# Swapping residues in a nanobody against pantoate-beta-alanine ligase

The target is pantoate-beta-alanine ligase from Falsiroseomonas stagni, shown here as what may be a single domain.

Target sequence: MREADGLAMSSRNIRLSPAERALAPLLPKLMRDALDRIANGAPPDPVLTDAQDQLRAAGFAPDYLALVQPETLAPWQSGPGRLLAAARLGDVRLLDNVALAAPG

Starting nanobody, numbered in order along the chain: EVQLVESGGGLVQAGGSLRLSCAASGSIRSVFSVGWYRQAPGKQRVVVASIQGSGSIFYSNSVKGRFTISRDNAKNTVYLQMNSLKPEDTAVYYCWLIRRLFQSYWGQGTQVTVSS

Predicted starting complex, target first:
């Protein structure tokens, strides 16, 4: 479930300041941007590193961004995937995940 | 940094059994996932079995009912019991470990050869 601006719903979102709440949707946006690049053939490691760098530049403290196989939870190689993320914004730890559909 | 060392591979007749071990140099209590994949010559790697951090277990259809994955957290070791082995199980078997912070580690692999 998501807020209108794309932020994953969580009871912890109430703890974000107004400025933080305005920034929080950048997390799912950067996750989707990364997945679009990966779906178009970019290697995952540098793409996810770039996404983490962009989160840090915007004021997040990312704990992880990781792409796994949905059924096995093994490291992703091809096909459907799931991108998992955790990042702090202020004192709030935001969690999200976004599906990578197989190309085509 | 975690080191993974596989052991227990070898040559076995069809119908036989082997138990693979994957010894980790650090704790396996706080993992996101741990498991085994295999790669036969000229083929892509295939996930055989995994244990998720939740405790949920996955088996590929080709090994269900024949293979059992388990772990011993006190010994930091993951096992793959392989029964009723077939020639198509011939491959190098690798364990992997993903920690909660998503650092991924692989072992060096152990060869399993099943003769007819």
């Amino acid at each position: 479930m998501r807020e209108a601006d794309g932020l994953a719903m969580s009871s912890r979102n109430i703890r974000l300041s107004p400025a933080e709440r305005a920034l929080a949707p950048l997390l799912p946006k950067l996750m989707r941007d990364a997945l679009d690049r990966i779906a178009n053939g970019a290697p995952p490691d540098p793409v996810l590193t770039d996404a983490q760098d962009q989160l840090r530049a915007a004021g997040f403290a990312p704990d992880y961004l990781a792409l796994v196989q949905p059924e096995t939870l093994a490291p992703w190689q091809s096909g459907p995937g799931r991108l998992l993320a955790a990042a702090r914004l202020g004192d709030v730890r935001l969690l999200d995940n976004v599906a990578l559909a197989a190309p085509g | 940094e975690v080191q993974l060392v596989e052991s227990g591979g070898g040559l076995v007749q069809a119908g036989g059994s082997l138990r693979l071990s994957c010894a980790a140099s650090g704790s396996i209590r706080s993992v996101f996932s741990v498991g085994w994949y295999r790669q036969a010559p000229g083929k892509q790697r295939v996930v055989v079995a995994s244990i998720q951090g939740s405790g949920s277990i996955f088996y590929s259809n080709s090994v269900k009912g024949r293979f059992t994955i388990s772990r011993d957290n006190a010994k930091n070791t993951v096992y793959l019991q392989m029964n009723s082995l077939k020639p198509e199980d011939t491959a190098v078997y690798y364990c992997w470990l993903i920690r909660r912070l998503f650092q991924s580690y692989w072992g060096q692999g152990t060869q399993v050869t099943v003769s007819s």

Every structure and every change in binding described here is computed, not measured.

## p.Ser33Asn with p.Ile98Phe

What happens when Ser33, in the first binding loop (CDR1), becomes the larger, still polar asparagine, while Ile98, in the third loop (CDR3), becomes the flat aromatic phenylalanine?

Result: The pair brings a predicted loss, so the starting design remains the running best. Neither the start nor this design has a binding pose the model is sure of, so there are no reliable contacts to explain the drop, and the two swaps cannot be told apart.

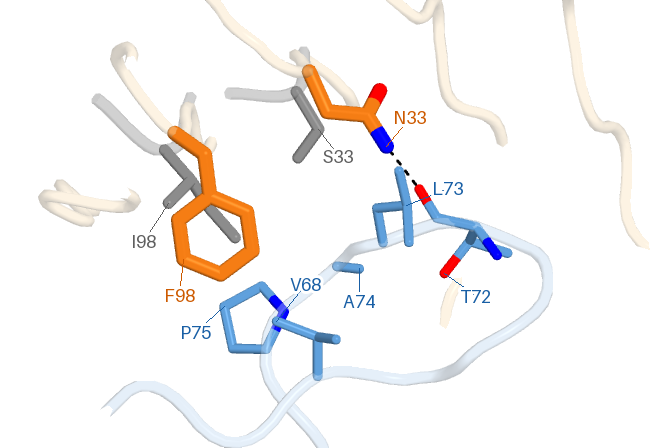
Close-up of p.Ile98Phe and p.Ser33Asn, with the old side chains gray, the new ones orange and target residues Val68, Thr72, Leu73, Ala74 and Pro75 blue. Dashes in these pictures mark polar contacts in a single prediction; some don't hold up in repeat predictions, and the text doesn't count them.

## p.Ser33Trp with p.Arg100Leu

Could CDR1 use a very large aromatic at Ser33 while CDR3 gives up the positive charge of Arg100 for a greasy leucine?

Result: This design is predicted to be harmful to binding, and both swaps are dropped. The placement on the target is again uncertain before and after. Tryptophan is far bulkier than serine, and leucine cannot pair with an acidic residue, but which change matters more stays open.

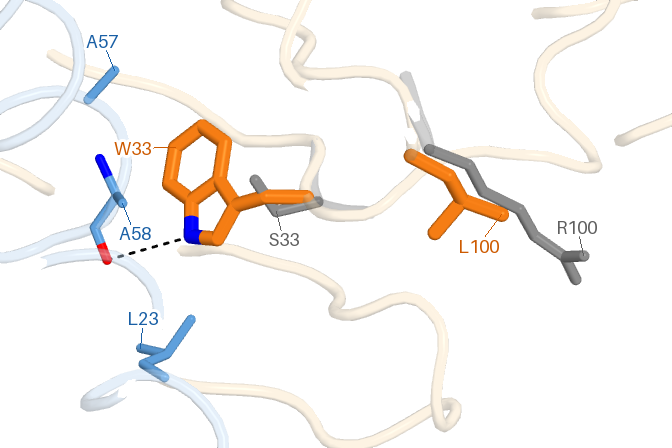
Close-up of p.Ser33Trp and p.Arg100Leu, the old binder laid onto the new pose, with target residues Leu23, Ala57 and Ala58.

## p.Ser50Lys with p.Phe102Trp

What if Ser50, in the second loop (CDR2), becomes a long, positively charged lysine, and Phe102 in CDR3 becomes tryptophan, a larger aromatic?

Result: A predicted loss follows, and the running best does not change. One swap adds charge and the other adds bulk. Without a trustworthy pose on either side of the comparison, the contacts cannot say which of them hurts.

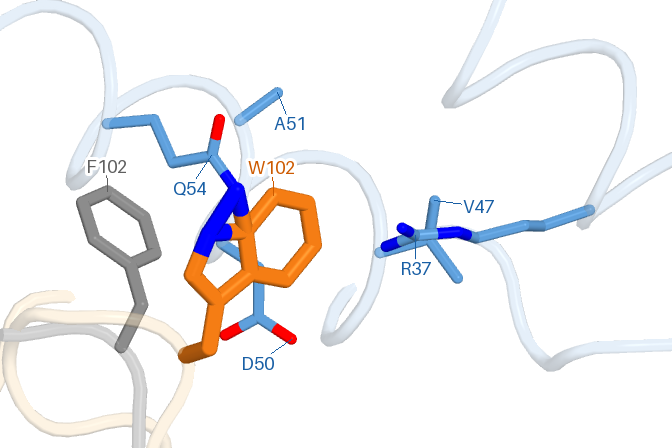
Close-up of p.Phe102Trp, the old binder laid onto the new pose, with target residues Arg37, Val47, Asp50, Ala51 and Gln54.

## p.Gln52Phe

Does the binder's Gln52, a polar residue in CDR2, do better as an aromatic phenylalanine?

Result: On its own, in this starting background, the swap is predicted to be harmful, and Gln52 stays. Phenylalanine gives up glutamine's hydrogen-bonding ability for a greasy ring. Whether that is the cause is unknown, because neither version is placed with confidence.

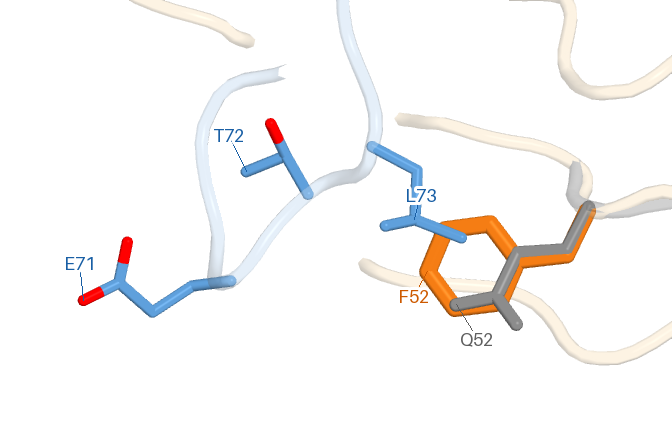
Close-up of p.Gln52Phe, the old binder laid onto the new pose, with target residues Glu71, Thr72 and Leu73.

## p.Phe32Leu with p.Phe58Lys

Can two aromatic rings be given up at once, Phe32 in CDR1 for the smaller leucine and Phe58 in CDR2 for charged lysine?

Result: The answer is a predicted loss, so both phenylalanines are kept. Each swap removes an aromatic ring, which may be part of the reason, but the model settles on no firm pose for either design, and the pair does not isolate either position.

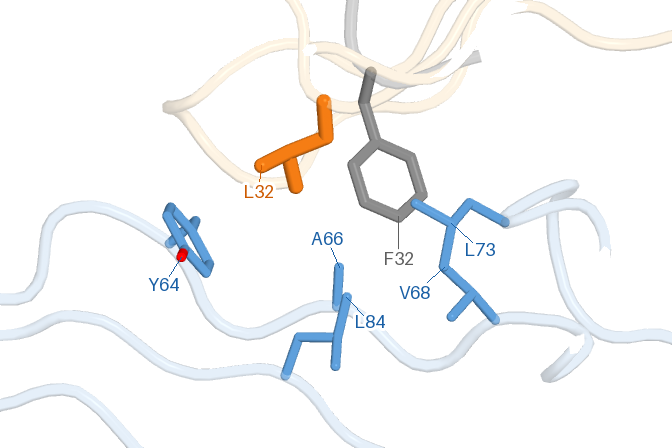
Close-up of p.Phe32Leu, with target residues Tyr64, Ala66, Val68, Leu73 and Leu84.

## p.Trp96Met

Can Trp96, a large aromatic in CDR3, be replaced by methionine, which is also greasy but slimmer and without a ring?

Result: The swap is predicted to be harmful, and Trp96 stays in the running best. Because it is made alone, the loss belongs to this position. The missing aromatic surface is a fair suspect, though with the binding mode still unclear, no contact confirms it.

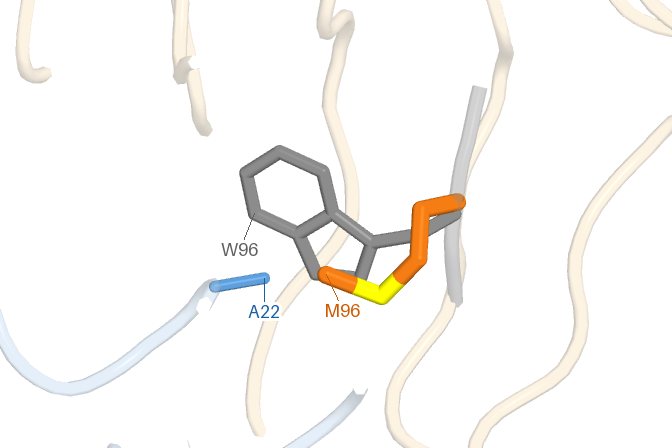
Close-up of p.Trp96Met, the old binder laid onto the new pose, with target residue Ala22.

## p.Arg100Glu with p.Phe102Trp

What does CDR3 do when the positive charge at Arg100 is reversed to a negative glutamate and Phe102 grows into tryptophan?

Result: There is a predicted loss, and neither swap is carried forward. Reversing a charge can turn attraction into repulsion, but the uncertain poses show no partner for either charge. Tryptophan at position 102 has now appeared in two losing pairs, each time alongside another change.

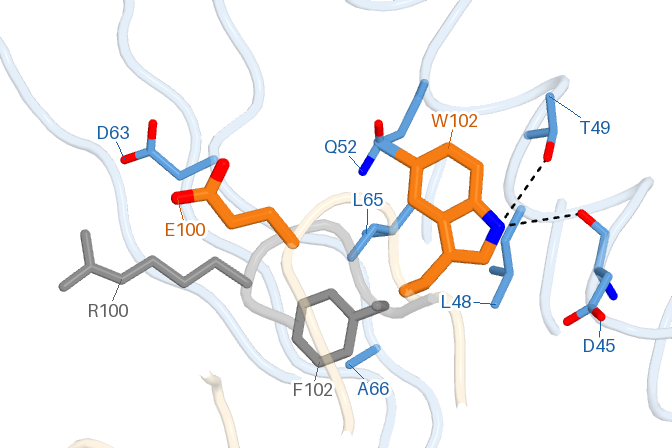
Close-up of p.Phe102Trp and p.Arg100Glu, the old binder laid onto the new pose, with target residues Asp45, Leu48, Thr49, Gln52, Asp63, Leu65 and Ala66.

## p.Trp96Tyr with p.Phe102Ile

Would a smaller aromatic at Trp96, tyrosine, work together with a branched, ringless isoleucine at Phe102?

Result: Not according to the model, which gives another predicted loss; the running best is still the starting design. Tyrosine keeps a ring at position 96 but is smaller and more polar than tryptophan. The shared change and the unsettled pose leave the cause open.

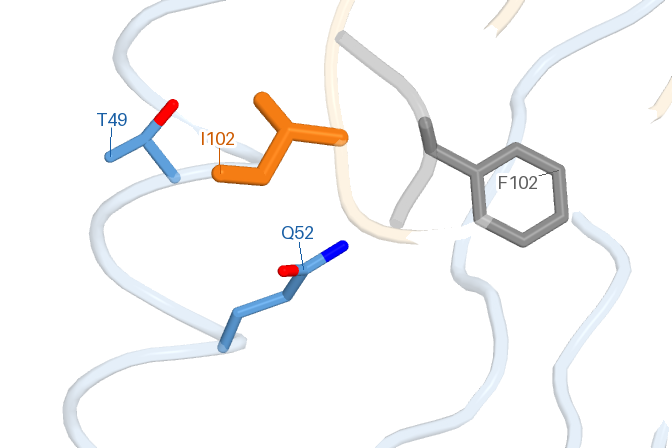
Close-up of p.Phe102Ile, the old binder laid onto the new pose, with target residues Thr49 and Gln52.

## p.Phe32Tyr with p.Ser33Tyr

What if two neighbors in CDR1 both become tyrosine, adding a hydroxyl to the ring at Phe32 and a whole ring at Ser33?

Result: The double swap is predicted to be harmful and is set aside. The change at Phe32 is small, while the one at Ser33 adds a lot of bulk. That makes size at position 33 a plausible reason, but the pair does not prove it and no dependable contacts are available.

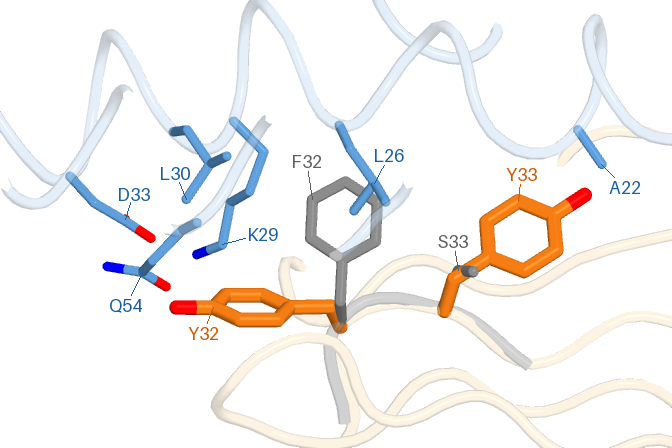
Close-up of p.Phe32Tyr and p.Ser33Tyr, the old binder laid onto the new pose, with target residues Ala22, Leu26, Lys29, Leu30, Asp33 and Gln54.

## p.Ser33Ile

How does Ser33 in CDR1 fare as isoleucine, with no other change to confuse the picture?

Result: This too is a predicted loss, and the serine stays. Here the effect belongs to position 33 alone. Isoleucine is larger than serine and lacks its hydroxyl, so either difference could matter; the model's unsure placement does not decide between them.

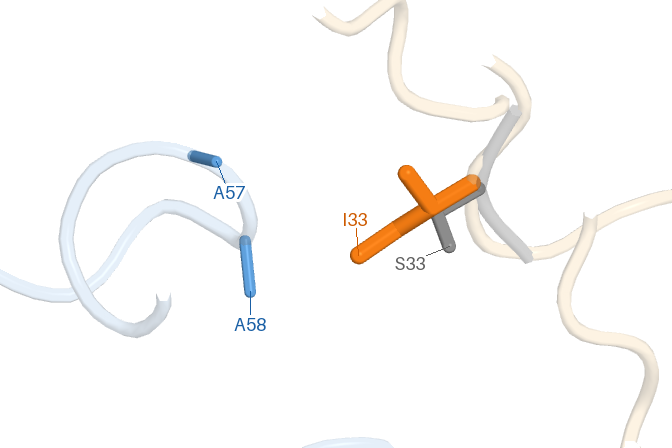
Close-up of p.Ser33Ile, the old binder laid onto the new pose, with target residues Ala57 and Ala58.

## p.Phe58Leu

Is the ring of Phe58 in CDR2 needed, or will leucine, greasy but not aromatic, do the same job?

Result: Leucine is predicted to be harmful here, so Phe58 remains. The swap keeps the greasy character and removes the ring, which hints that aromatic surface has some value in this background. No reliable pose exists to show what the ring would touch.

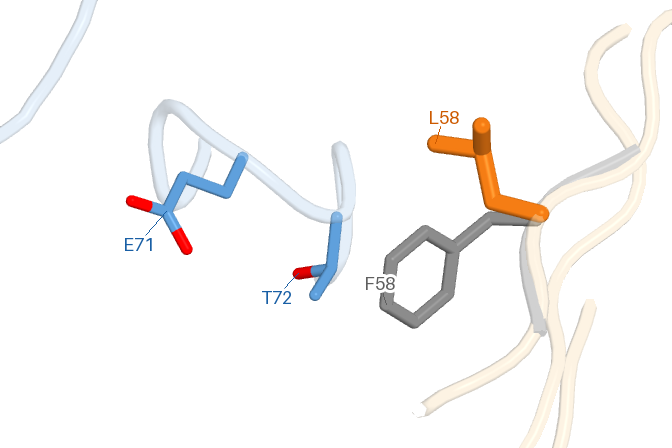
Close-up of p.Phe58Leu, the old binder laid onto the new pose, with target residues Glu71 and Thr72.

## p.Phe102Gly

What if Phe102 in CDR3 loses its side chain altogether and becomes glycine?

Result: A predicted gain, and the glycine is carried forward into a new running best. Where Phe102 had no dependable placement, Gly102 now has one, though it makes only slight contact with the target's Gln52. The benefit therefore probably comes less from new contact than from removing a bulky ring. Isoleucine and tryptophan, the other large greasy residues tried here, also appeared only in losing designs.

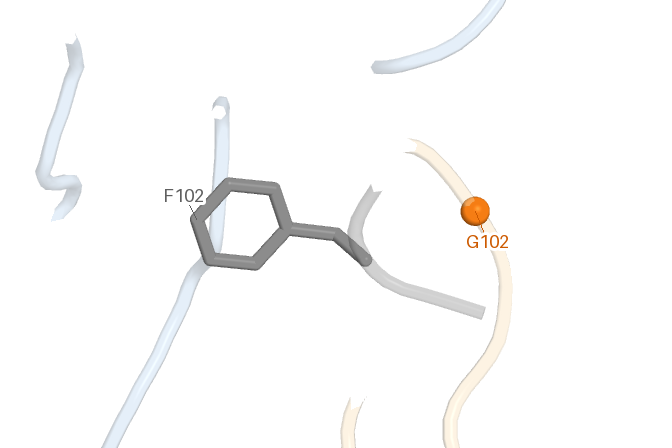
Close-up of p.Phe102Gly, the old binder laid onto the new pose, with no target residue close enough to be drawn.

## p.Ile98Leu with p.Arg100Pro

Starting from the design with Gly102, can CDR3 take a subtle reshaping at Ile98, to leucine, and a drastic change at Arg100, to uncharged proline?

Result: Together they bring a large predicted gain, and both are kept in the running best. Leu98 rests against the target's Pro75, just as Ile98 did. Arg100 had touched the target's Asp63 and Tyr64, formed a salt bridge with Asp63 and sat near the like charge of the target's Arg93. Pro100 gives up the salt bridge but keeps Tyr64 and the backbone-to-backbone hydrogen bond with Leu65.

Elsewhere, the binder's Ser33 now touches Leu73, the backbone of Leu101 bonds to the target's Gln52, and Gly102 gains a backbone-to-backbone bond with Leu65, while Leu101 loses its contact with Asp63. These additions may outweigh the lost salt bridge, but the pair does not show which swap brings them.

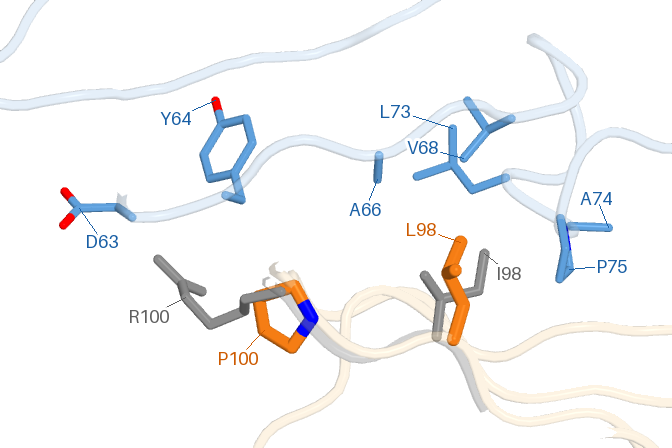
Close-up of p.Arg100Pro and p.Ile98Leu, with target residues Asp63, Tyr64, Ala66, Val68, Leu73, Ala74 and Pro75.

## p.Phe58Lys

With CDR3 changed, what happens if Phe58 in CDR2 becomes lysine, this time on its own?

Result: The swap is predicted to be harmless, with binding about the same, so the running best keeps Phe58. The ring rests against the target's Thr72; lysine lets go of it and only grazes Glu71. Opposite charges attract, so nearness to Glu71 may partly make up for the lost contact, though no salt bridge forms in the model.

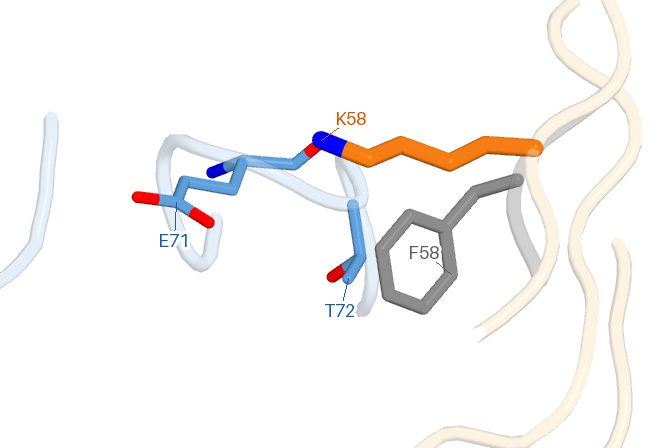
Close-up of p.Phe58Lys, with target residues Glu71 and Thr72.

## p.Leu101Met

Can Leu101 in CDR3 be exchanged for methionine, a longer and more flexible greasy residue?

Result: This is a predicted loss, and Leu101 stays. Oddly, the contacts look no poorer. Both residues use their backbone to hydrogen-bond to the target's Gln52, and both lie against Gln52, Pro62 and Tyr64, with methionine adding Asp63. The listed contacts do not explain the drop.

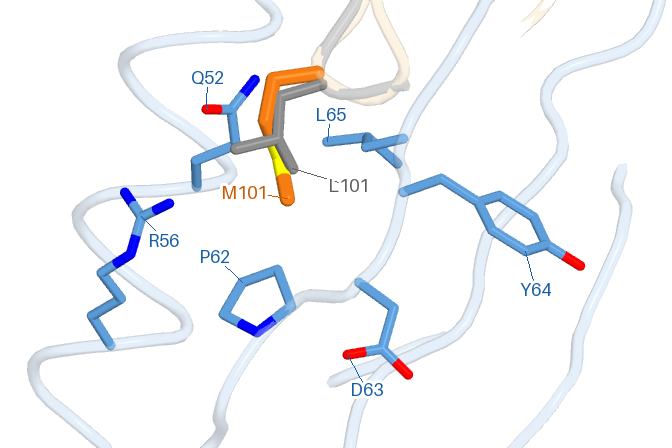
Close-up of p.Leu101Met, with target residues Gln52, Arg56, Pro62, Asp63, Tyr64 and Leu65.

## p.Gln52Phe with p.Gly102Asn

Does phenylalanine at the binder's Gln52 deserve another look in this new background, paired with a small polar asparagine at Gly102?

Result: The pair earns a predicted gain, and both swaps enter the running best. In CDR2, Gln52 touched only the target's Leu73; Phe52 covers Thr72 as well. In CDR3, Gly102 had a backbone-to-backbone hydrogen bond with Leu65. Asn102 replaces it with a side-chain hydrogen bond to the backbone of Leu67 and contact with Leu48 and Ala66, while the binder's Leu101 loses touch with Pro62.

Greasy contact in one loop and a polar bond in the other may both help, but their shares are unknown. Phenylalanine at position 52 lost when tried alone in the starting background.

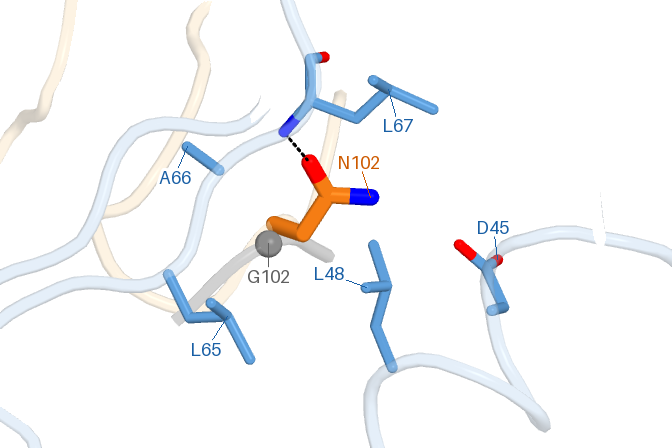
Close-up of p.Gly102Asn, with target residues Asp45, Leu48, Leu65, Ala66 and Leu67.

## p.Ser33Met

Now that the running best has a clear pose, can Ser33 in CDR1 become the long, greasy methionine?

Result: A large predicted loss, so Ser33 stays. The serine side chain hydrogen-bonds to the backbone of the target's Leu73 and also touches that residue. With methionine the model no longer finds a pose it trusts. Methionine cannot make that side-chain bond and is much larger, and bulk is the one feature shared by every losing replacement at this position.

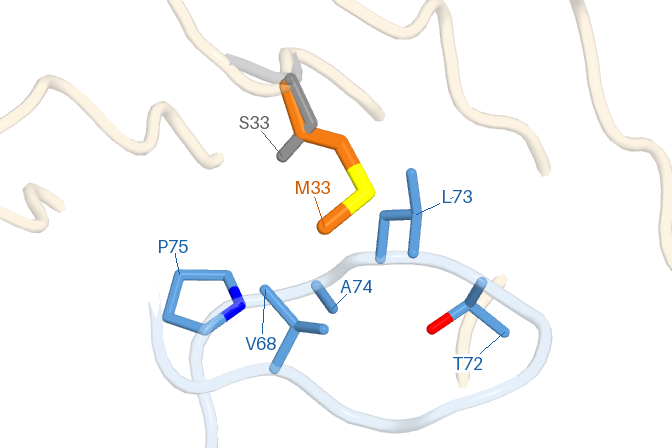
Close-up of p.Ser33Met, the variant laid onto the earlier design's pose, with target residues Val68, Thr72, Leu73, Ala74 and Pro75.

## p.Phe52Trp with p.Asn102Ala

Can Phe52 in CDR2 grow into tryptophan while Asn102 in CDR3 shrinks to alanine?

Result: The combination is predicted to be harmful, by a large margin, and neither swap is kept. Phe52 had rested against the target's Thr72 and Leu73, and Asn102 had touched Leu48 and Ala66 while its side chain bonded to the backbone of Leu67. The new design has no dependable pose. Alanine cannot make that side-chain hydrogen bond, a likely contributor, but the tryptophan may share the blame.

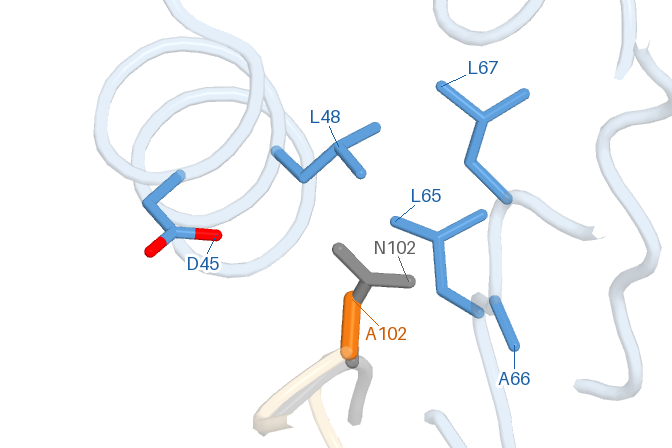
Close-up of p.Asn102Ala, the variant laid onto the earlier design's pose, with target residues Asp45, Leu48, Leu65, Ala66 and Leu67.

## Which design comes out on top?

The overall best is the design carrying Phe52, Leu98, Pro100 and Asn102. Its predicted binding is far better than the start's, and its modelled interface is confident, though real binding remains untested.

Final sequence: EVQLVESGGGLVQAGGSLRLSCAASGSIRSVFSVGWYRQAPGKQRVVVASIFGSGSIFYSNSVKGRFTISRDNAKNTVYLQMNSLKPEDTAVYYCWLLRPLNQSYWGQGTQVTVSS

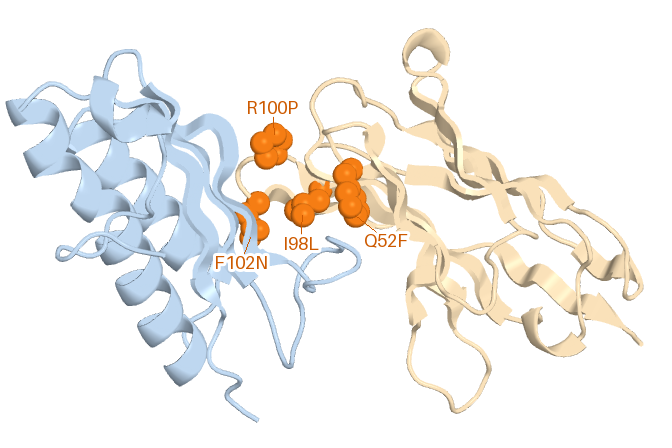
The whole final complex, target pale blue and binder pale orange, with the side chains that differ from the start as orange spheres.

## What does this target want from a binder?

The predictions favor a binder that covers a mostly greasy strand, from the target's Pro62 to Val68, and the neighboring loop from Glu71 to Gln77, while hydrogen-bonding to exposed backbone.

In CDR1, Phe32 spreads over the target's Tyr64, Ala66, Val68, Leu73 and Leu84, so a greasy aromatic suits it; leucine and tyrosine lost there, but only in pairs. Position 33 calls for a small polar side chain. Serine bonds to the backbone of Leu73, and all five larger replacements lost, isoleucine and methionine on their own.

In CDR2, Ser50 bonds through its side chain to the backbone of Thr72. Phenylalanine at position 52 is favored beside Asn102, against Thr72 and Leu73, but not in the starting background. Position 58 is more forgiving: phenylalanine touches Thr72, leucine lost early, and lysine later made no difference.

In CDR3, Trp96 lies against Ala74 and Pro75, and both smaller replacements lost, methionine alone and tyrosine in a pair. Leu98 and Pro100 are favored together, with no separate credit. Leu101 is worth keeping, for reasons the contacts do not reveal. Position 102 favors something small or polar: glycine helped alone, and asparagine helped alongside Phe52.

What should be avoided? Above all, bulk at position 33 and large greasy residues at position 102. A salt bridge to the target's Asp63 also appears dispensable, since the best design does without it.